The target was an AP2/ERF domain-containing protein from bacteria.

Target sequence: MAYRLKYRTKDRSTDYFFSFEQKGREWRAYIEWQPSYNNRATDAHSTHRRSDGNRKYVCWNHPLKSLEEAKKVAALWADNTQKYIRTGQKF

Starting nanobody binder, numbered sequentially along the chain: QVQLQESGGGLVEAGGSLRLSCLGSGLTSTIKSYGWFRQAPGKEREFVASIERSGGSTNYADSVKGRFTISRDNAKNTVYLQMSSLKPEDTAVYYCAGDLSSGKLVWGQGTQVTVSS

Structure prediction before any mutation:
Amino acid sequence: MAYRLKYRTKDRSTDYFFSFEQKGREWRAYIEWQPSYNNRATDAHSTHRRSDGNRKYVCWNHPLKSLEEAKKVAALWADNTQKYIRTGQKF
Amino acid sequence: QVQLQESGGGLVEAGGSLRLSCLGSGLTSTIKSYGWFRQAPGKEREFVASIERSGGSTNYADSVKGRFTISRDNAKNTVYLQMSSLKPEDTAVYYCAGDLSSGKLVWGQGTQVTVSS
């Protein structure tokens, strides 16, 4: 079963694309496509991402216990990421 | 001012191969990564593959891994999608996208791929 989200940021400037997979009792929001970080730092701490091979997924301050929670966090992550790309302000 | 133009779409039998091209023009040095997306009738546009302009790092949707290969030729401002082992489910309009340094996406107009059984 394929769970996907196309999310347009609140500022309507761009789209982020995610896929979602259940790993045990937790869900992961994999980042299929996002805008480039340009000259911003790209380390896992600055970007709130974790690696799974060539894939990256959203790392948040709590486990994602449902698909709906994962979708909400992915959207929040996308909006914060777009602001970080635009302004350099870490979240 | 970046423009992307896809080509290479067409009708192909299941199991066949097809190579799509995406030619960039204008300020192509502002493109940080290229992507291929597709949209089947009545469905949302979905990610297919991406490649970073610098370093060439790639990513693929699970549905195309092992069958599709993205590549680019920076000197020609062109990105390619080599599609193999095509299935009727791959039938869609395929779009090239560029992620600009400004954080905005630019899209091509699309090229139709139809896979017959």
């Amino acid at each position: 079963m394929a769970y996907r989200l196309k999310y347009r940021t609140k500022d309507r400037s761009t789209d982020y694309f995610f896929s979602f997979e259940q790993k045990g009792r937790e869900w992961r929001a994999y980042i299929e496509w996002q805008p480039s970080y340009n000259n911003r730092a790209t380390d896992a701490h600055s970007t709130h991402r974790r690696s799974d091979g060539n894939r990256k997924y959203v790392c948040w301050n709590h486990p994602l216990k449902s698909l709906e929670e994962a979708k909400k966090v992915a959207a929040l992550w996308a909006d914060n990421t777009q602001k970080y790309i635009r302004t350099g302000q870490k979240f | 001012q970046v423009q992307l133009q896809e080509s290479g779409g067409g009708l192909v039998e299941a199991g066949g191969s097809l190579r799509l091209s995406c030619l960039g023009s204008g300020l192509t040095s502002t493109i940080k990564s290229y992507g291929w997306f597709r949209q089947a009738p009545g469905k949302e546009r979905e990610f297919v593959a991406s490649i970073e302009r610098s370093g060439g790092s790639t990513n693929y949707a699970d549905s195309v891994k092992g069958r599709f290969t993205i590549s680019r030729d920076n000197a020609k401002n062109t990105v390619y999608l080599q599609m193999s082992s095509l299935k009727p489910e791959d039938t869609a309009v395929y779009y090239c996208a560029g992620d600009l340094s400004s954080g905005k996406l630019v899209w091509g107009q699309g090229t139709q791929v139809t896979v017959s059984s």

All structures and binding effects described here were computed, and would need confirming by experiment.

## Mutant 1

With p.Gly35Lys + p.Ser50Thr, predicted binding fell below that of the starting design. Binder Gly35 in CDR1 had grazed target Trp33, and binder Ser50 in CDR2 had packed against the same ring. The mutant could not be placed reliably on the target. Both mutations added bulk near the tryptophan, so crowding was a plausible cause.

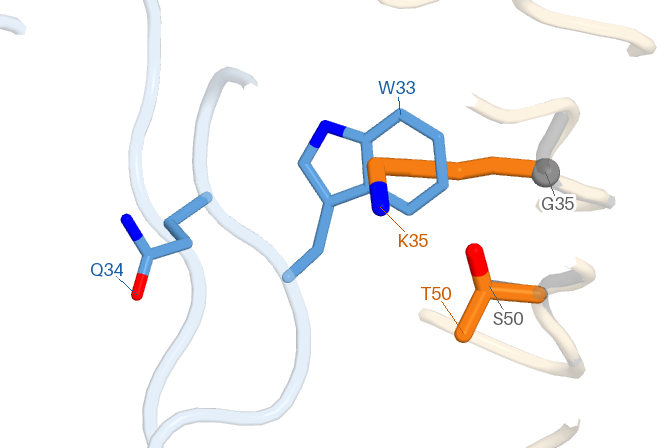
Close-up of p.Gly35Lys + p.Ser50Thr laid onto the earlier pose near target Trp33 and Gln34, with old side chains gray, new ones orange and target residues blue. Throughout, dashed lines are the polar contacts of just the one model drawn; only those that persist from model to model count as bonds in the text.

## Mutant 2

The p.Ser102Tyr + p.Leu105Lys mutant was predicted to bind far more strongly than the starting design. In CDR3, binder Ser102 had only brushed target Asn38, whereas Tyr102 packed against target Ile85 and Arg86 and made a backbone hydrogen bond to target Gln82. Binder Lys105, like the leucine before it, lay against target Trp33, and it added a hydrogen bond to target Thr14. Either mutation could have helped, and both were carried forward.

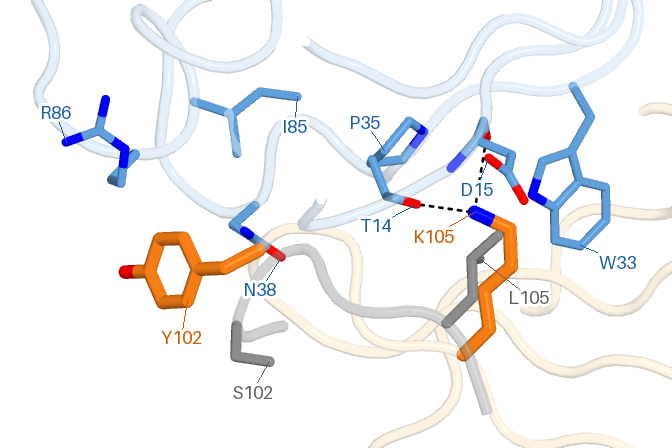
p.Ser102Tyr + p.Leu105Lys with target Thr14, Trp33, Asn38, Ile85 and Arg86.

## Mutant 3

Judged against the best design so far, p.Asp99Ser + p.Lys105Val conferred much better predicted binding. Binder Ser99 kept the aspartate's packing on target Trp33 and its hydrogen bond to the backbone of target Ser36, and bonded to that serine's side chain too. Binder Val105 gave up target Thr14 and Trp33 for Pro35.

Binder Ser33 also bonded to target Ser36, and the salt bridge from binder Glu44 to target Lys6 returned, although binder Tyr102 loosened its hold on target Gln82 and Ile85. Smaller, uncharged side chains may have let CDR3 settle better around the tryptophan. Both mutations were kept.

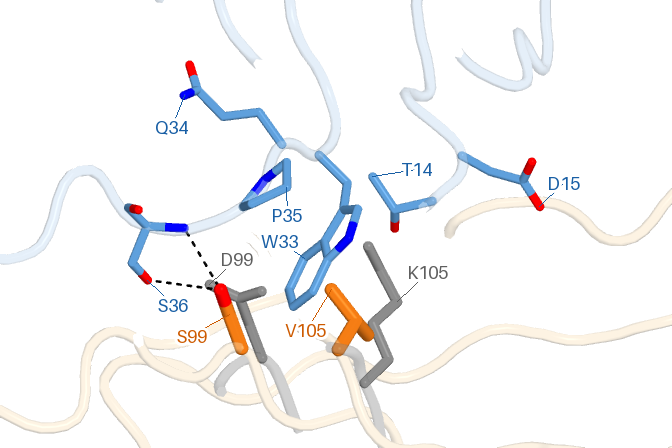
p.Asp99Ser + p.Lys105Val with target Thr14, Trp33, Pro35 and Ser36.

## Mutant 4

Applied next, p.Ser101Ile + p.Val105Leu was predicted to be roughly neutral for binding. Binder Ile101 lacked the hydroxyl of serine and lost the hydrogen bond to target Asn38, while binder Leu105 packed on target Trp33 instead of Pro35. Binder Tyr102 regained its contacts with the target, but the Glu44 salt bridge disappeared. Gains and losses apparently balanced, and neither mutation was kept.

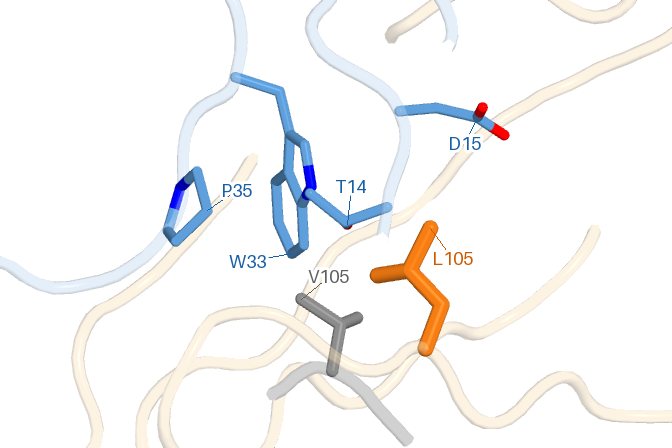
p.Val105Leu with target Thr14, Trp33 and Pro35.

## Mutant 5

The p.Thr58Tyr + p.Ser99Thr change seemed to hurt predicted binding badly. Binder Tyr58 in CDR2 turned a marginal contact with target Asn54 into packing and a hydrogen bond. Binder Thr99 still lay against target Trp33, but it no longer bonded to target Ser36, nor did binder Ser33. The extra methyl group may have fitted poorly there. The pair was discarded.

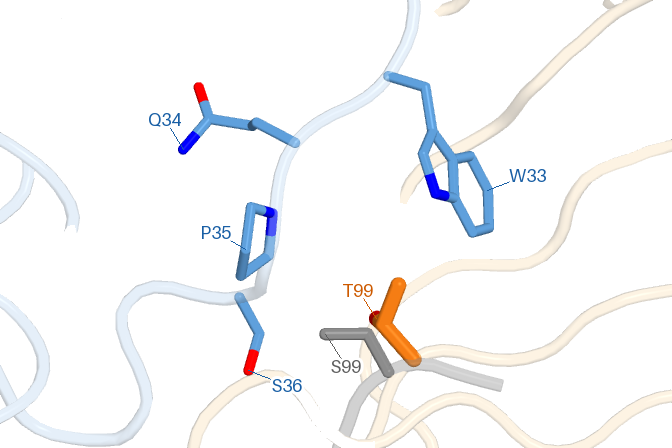
p.Ser99Thr with target Trp33, Pro35 and Ser36.

## Mutant 6

The computed outcome of p.Ser99Gly + p.Tyr102Ser was a more stable complex. Binder Gly99 gave up its hydrogen bonds to target Ser36, and binder Ser102 replaced a tyrosine that by then only skimmed the target. Meanwhile, binder Ser33 packed on target Trp33, and binder Ser101 made a backbone-to-backbone hydrogen bond with target Asn38. Less bulk may have improved the fit of neighbouring residues. This mutant became the best design so far.

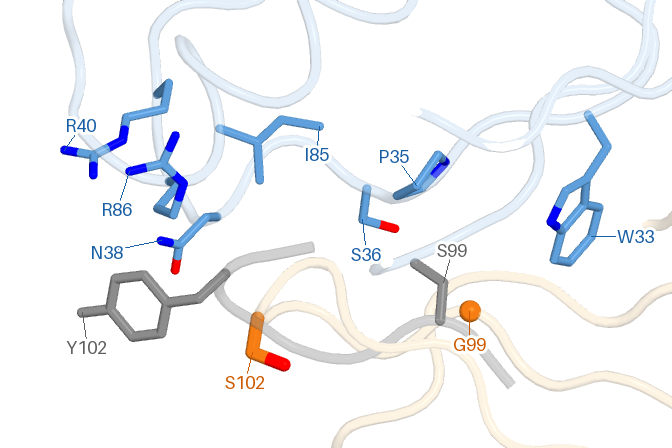
p.Ser99Gly + p.Tyr102Ser with target Trp33, Ser36, Asn38 and Ile85.

## Mutant 7

With p.Lys32Tyr + p.Ala97Trp, predicted binding dropped steeply. Binder Lys32 had packed on target Ser36, and binder Ala97 on target Trp33. No dependable pose emerged for the mutant. A large indole replacing a methyl group could have filled the space that the target's tryptophan needed. Neither mutation was retained.

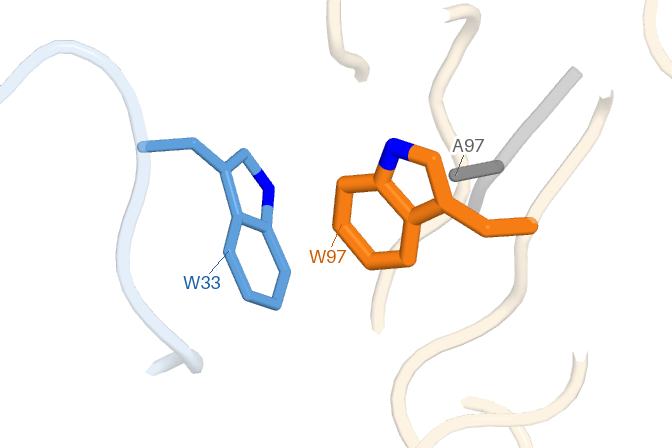
p.Ala97Trp with target Trp33.

## Mutant 8

The p.Gly35Lys + p.Leu100Tyr mutant was predicted to be a much weaker binder than the best design so far, and was dropped. Binder Gly35 and Leu100 had lain at the fringes of target Trp33 and Ser36, respectively. Lysine at binder position 35 again coincided with an uncertain pose, consistent with too little room for a long, charged side chain.

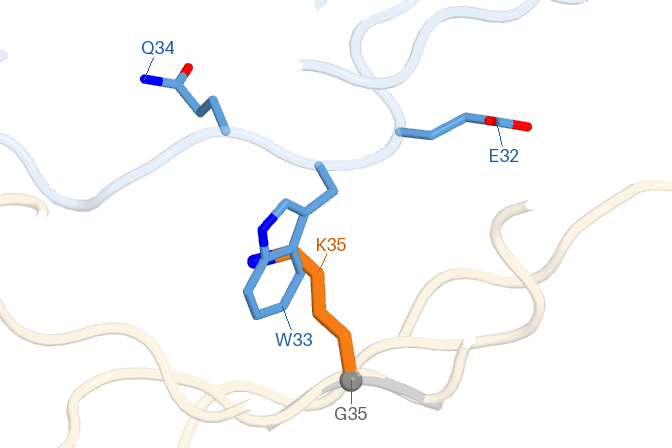
p.Gly35Lys laid onto the earlier pose near target Glu32, Trp33 and Gln34.

## Mutant 9

Against the best design so far, p.Ser57His + p.Ala97Leu greatly diminished predicted binding. Binder His57 packed on target Asn54 and bonded to its backbone, where serine had hardly reached. Binder Leu97 still touched target Trp33, but the binder shifted, losing the Glu44 salt bridge and the Ser101 backbone bond. The larger leucine may have displaced it. The pair was rejected.

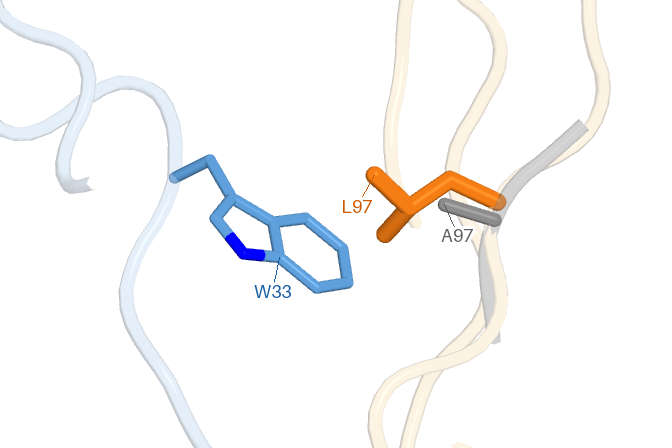
p.Ala97Leu with target Trp33.

## Mutant 10

In this binder, p.Gly35Ser + p.Ala97Leu was predicted to be highly detrimental, and was not kept. The binder's glycine and alanine had both bordered target Trp33, and enlarging them left no credible pose. Leu97 had permitted a pose in mutant 9, which suggested that even serine was hard to accommodate at binder position 35.

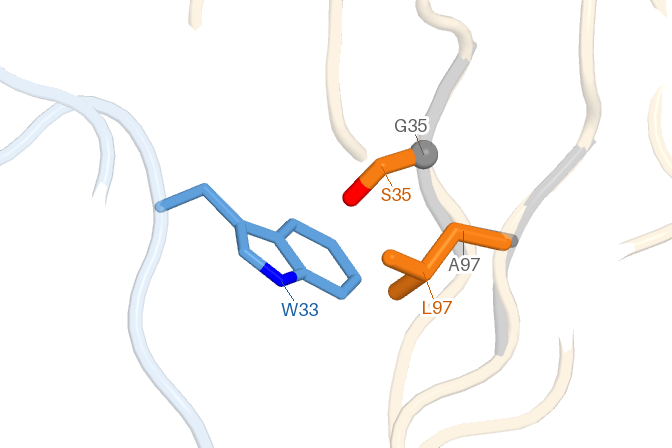
p.Gly35Ser + p.Ala97Leu laid onto the earlier pose near target Trp33.

## Mutant 11

The p.Gly35Asn + p.Leu100Phe change appeared to weaken predicted binding severely. It put an amide on the binder beside target Trp33 and an aromatic ring near target Ser36, where contacts had been light. As with every replacement of binder Gly35, the pose was unresolved, and the mutant was set aside.

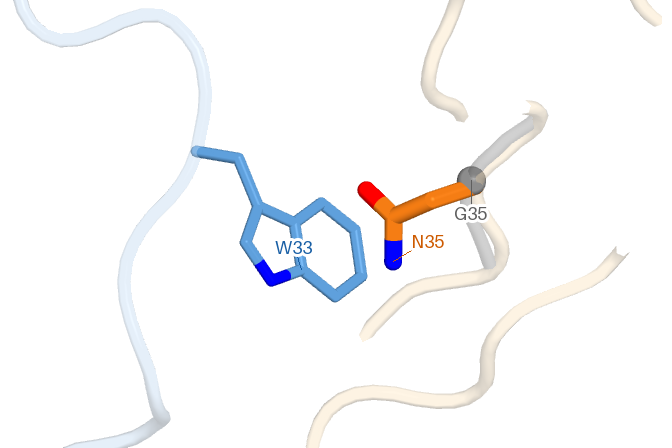
p.Gly35Asn laid onto the earlier pose near target Trp33.

## Mutant 12

For p.Gly99Met + p.Ser101Arg, the modelled outcome was a strongly destabilized complex. Binder Met99 packed on target Trp33, Gln34 and Pro35, far more than glycine had, but binder Arg101 lost the backbone bond to target Asn38. The pose moved and the Glu44 salt bridge broke. The added packing may have come at the expense of overall fit, and neither mutation was kept.

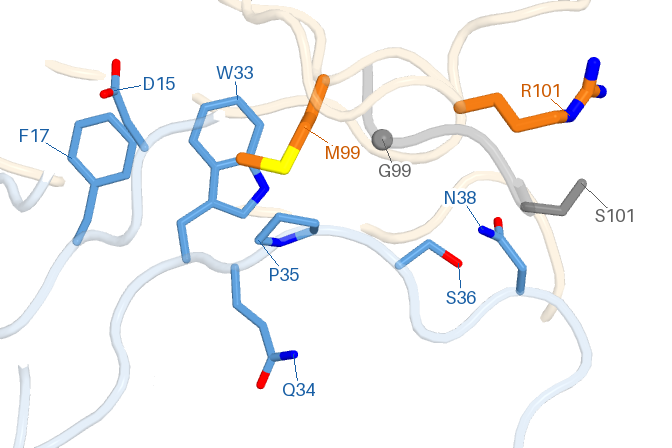
p.Gly99Met + p.Ser101Arg with target Trp33, Gln34, Pro35 and Asn38.

## Mutant 13

With p.Ser33Gly + p.Gly99Ala, predicted binding fell sharply. Binder Gly33 lost the serine's packing on target Trp33, while binder Ala99 gained contact with target Phe17 and Trp33. The Glu44 salt bridge and Ser101 backbone bond were both lost. Since serine had been acceptable at binder position 99, the size of alanine alone was an unlikely explanation, and removing the Ser33 side chain may have mattered. The pair was discarded.

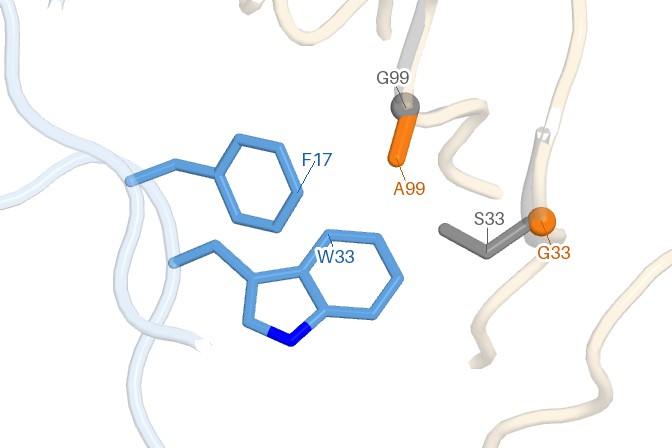
p.Ser33Gly + p.Gly99Ala with target Phe17 and Trp33, the old binder laid onto the new pose.

## Mutant 14

The p.Tyr34Asn + p.Gly103Glu mutant was expected to bind far more weakly than the best design so far. Binder Glu103 made a salt bridge to target Arg86, hydrogen bonds to target Thr14 and Gln82, and packing on target Ile85, where glycine had made only glancing contacts. Binder Asn34, like the tyrosine, scarcely met target Trp33. However, binder Ser33 came off that ring and the Glu44 salt bridge broke. The tyrosine may have supported CDR1, or the glycine the shape of CDR3, and both stayed in place.

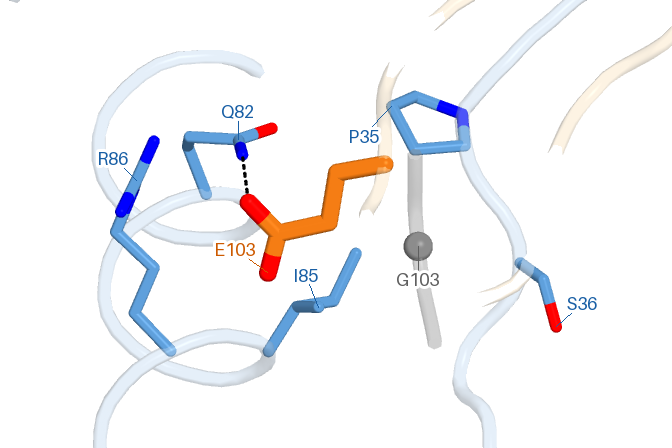
p.Gly103Glu with target Gln82, Ile85 and Arg86.

## Mutant 15

Relative to the best design so far, p.Ser50Tyr + p.Leu100Gly conferred much poorer predicted binding. Binder Ser50 had packed on target Trp33 and Leu100 had grazed target Ser36, but neither replacement held a consistent contact. The binder shifted and lost the Glu44 salt bridge and Ser101 backbone bond. Tyrosine was probably too large to sit beside the tryptophan, and glycine may have loosened CDR3. Neither was retained.

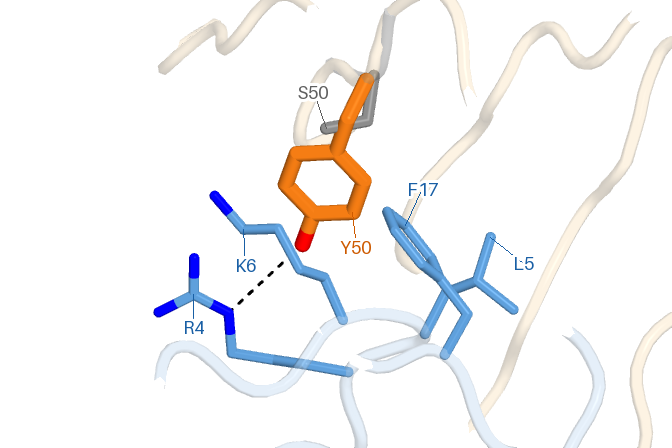
p.Ser50Tyr with target Arg4, Lys6 and Phe17, the old binder laid onto the new pose.

## Mutant 16

Introducing p.Lys32Pro + p.Ala97Ser was predicted to be very harmful to binding. The binder's lysine and alanine had packed on target Ser36 and Trp33, respectively, and no trustworthy pose remained without them. Proline could have distorted CDR1, while serine put a polar group where a methyl had met the ring. The mutant was dropped.

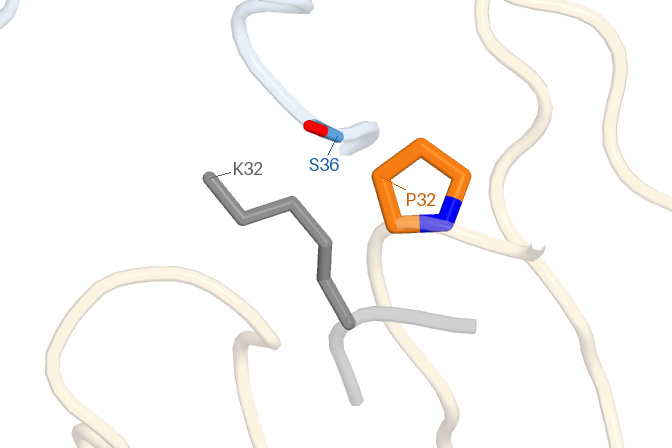
p.Lys32Pro with target Ser36.

## Mutant 17

The p.Leu100Ile + p.Gly103Leu change seemed to damage predicted binding heavily. Binder Leu100 and Gly103 had touched the target only lightly, around its Ser36, yet the mutant had no well-defined pose. Those contacts did not explain the loss, though an altered CDR3 conformation might have. The pair was rejected.

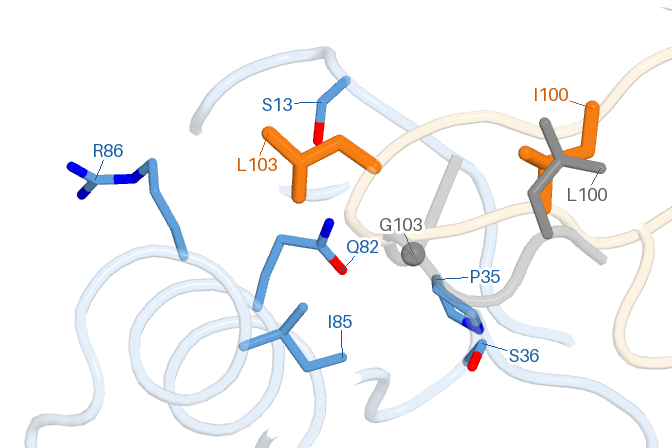
p.Leu100Ile + p.Gly103Leu with target Pro35, Ser36 and Ile85.

## Mutant 18

The predicted result of p.Ser33Thr + p.Gly98Pro was a less stable complex. Binder Thr33 kept the packing on target Trp33 and added a backbone hydrogen bond to target Ser36, while binder Pro98 stayed as marginal to the tryptophan as glycine had been. The pose shifted, gaining CDR1 contacts but breaking the salt bridges from binder Glu44 and Glu46 to target Lys6 and Arg4. That exchange apparently cost more than it returned, and it was not carried forward.

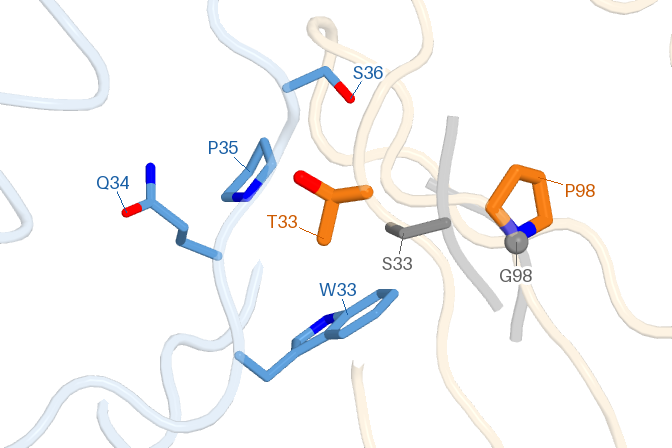
p.Ser33Thr + p.Gly98Pro with target Trp33, Pro35 and Ser36.

## Mutant 19

With p.Leu100Val + p.Ser102Trp, predicted binding declined greatly. Binder Val100 remained peripheral, and binder Trp102 made a backbone hydrogen bond to target Asn38, which serine had only brushed. However, binder Ser101 lost its backbone bond to that residue, and binder Ser33 left target Trp33. Tyrosine had been tolerated at binder position 102, so bulk alone was an incomplete explanation, and losing Leu100 may have contributed. Neither mutation was kept.

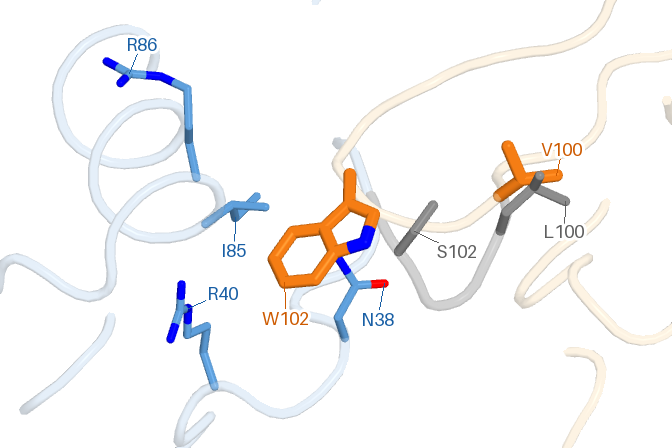
p.Leu100Val + p.Ser102Trp with target Asn38, Arg40, Ile85 and Arg86.

## What the predictions favored

The best design overall was mutant 6. It differed from the start only by p.Asp99Gly + p.Leu105Val, and was predicted to bind far better, with a confidently modelled interface.

Final sequence: QVQLQESGGGLVEAGGSLRLSCLGSGLTSTIKSYGWFRQAPGKEREFVASIERSGGSTNYADSVKGRFTISRDNAKNTVYLQMSSLKPEDTAVYYCAGGLSSGKVVWGQGTQVTVSS

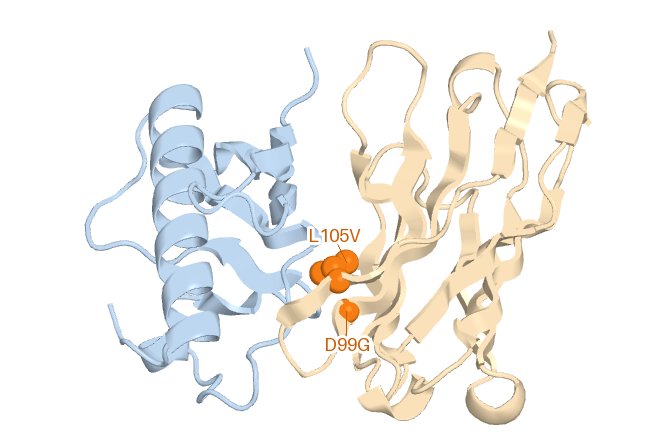
The whole final complex, with the target pale blue, the binder pale orange and side chains that differ from the start shown as orange spheres.

The interface centred on target Trp33. The predictions favored surrounding it with small binder residues (Ser33, Gly35, Ser50, Ala97 and Gly99) and with the framework rings of binder Phe37 and Phe47. Beside this site, binder Lys32 packed on target Ser36, and the backbone of binder Ser101 bonded to target Asn38. Acidic binder residues Glu44 and Glu46 complemented target Lys6 and Arg4. Binder position 105 accommodated valine, leucine or lysine, and the best design had valine.

Because mutations came in pairs, individual effects remained inferences. Still, every mutant that replaced binder Gly35, Ser50, Ala97 or Leu100 was predicted to bind worse, and new contacts with target Asn54 or a salt bridge to target Arg86 did not rescue the mutants that made them. The predictions favored leaving room for the target's tryptophan, preserving the framework salt bridges and keeping Leu100 and the glycines of CDR3, while avoiding bulky or rigid substitutions that could shift the binder from this pose.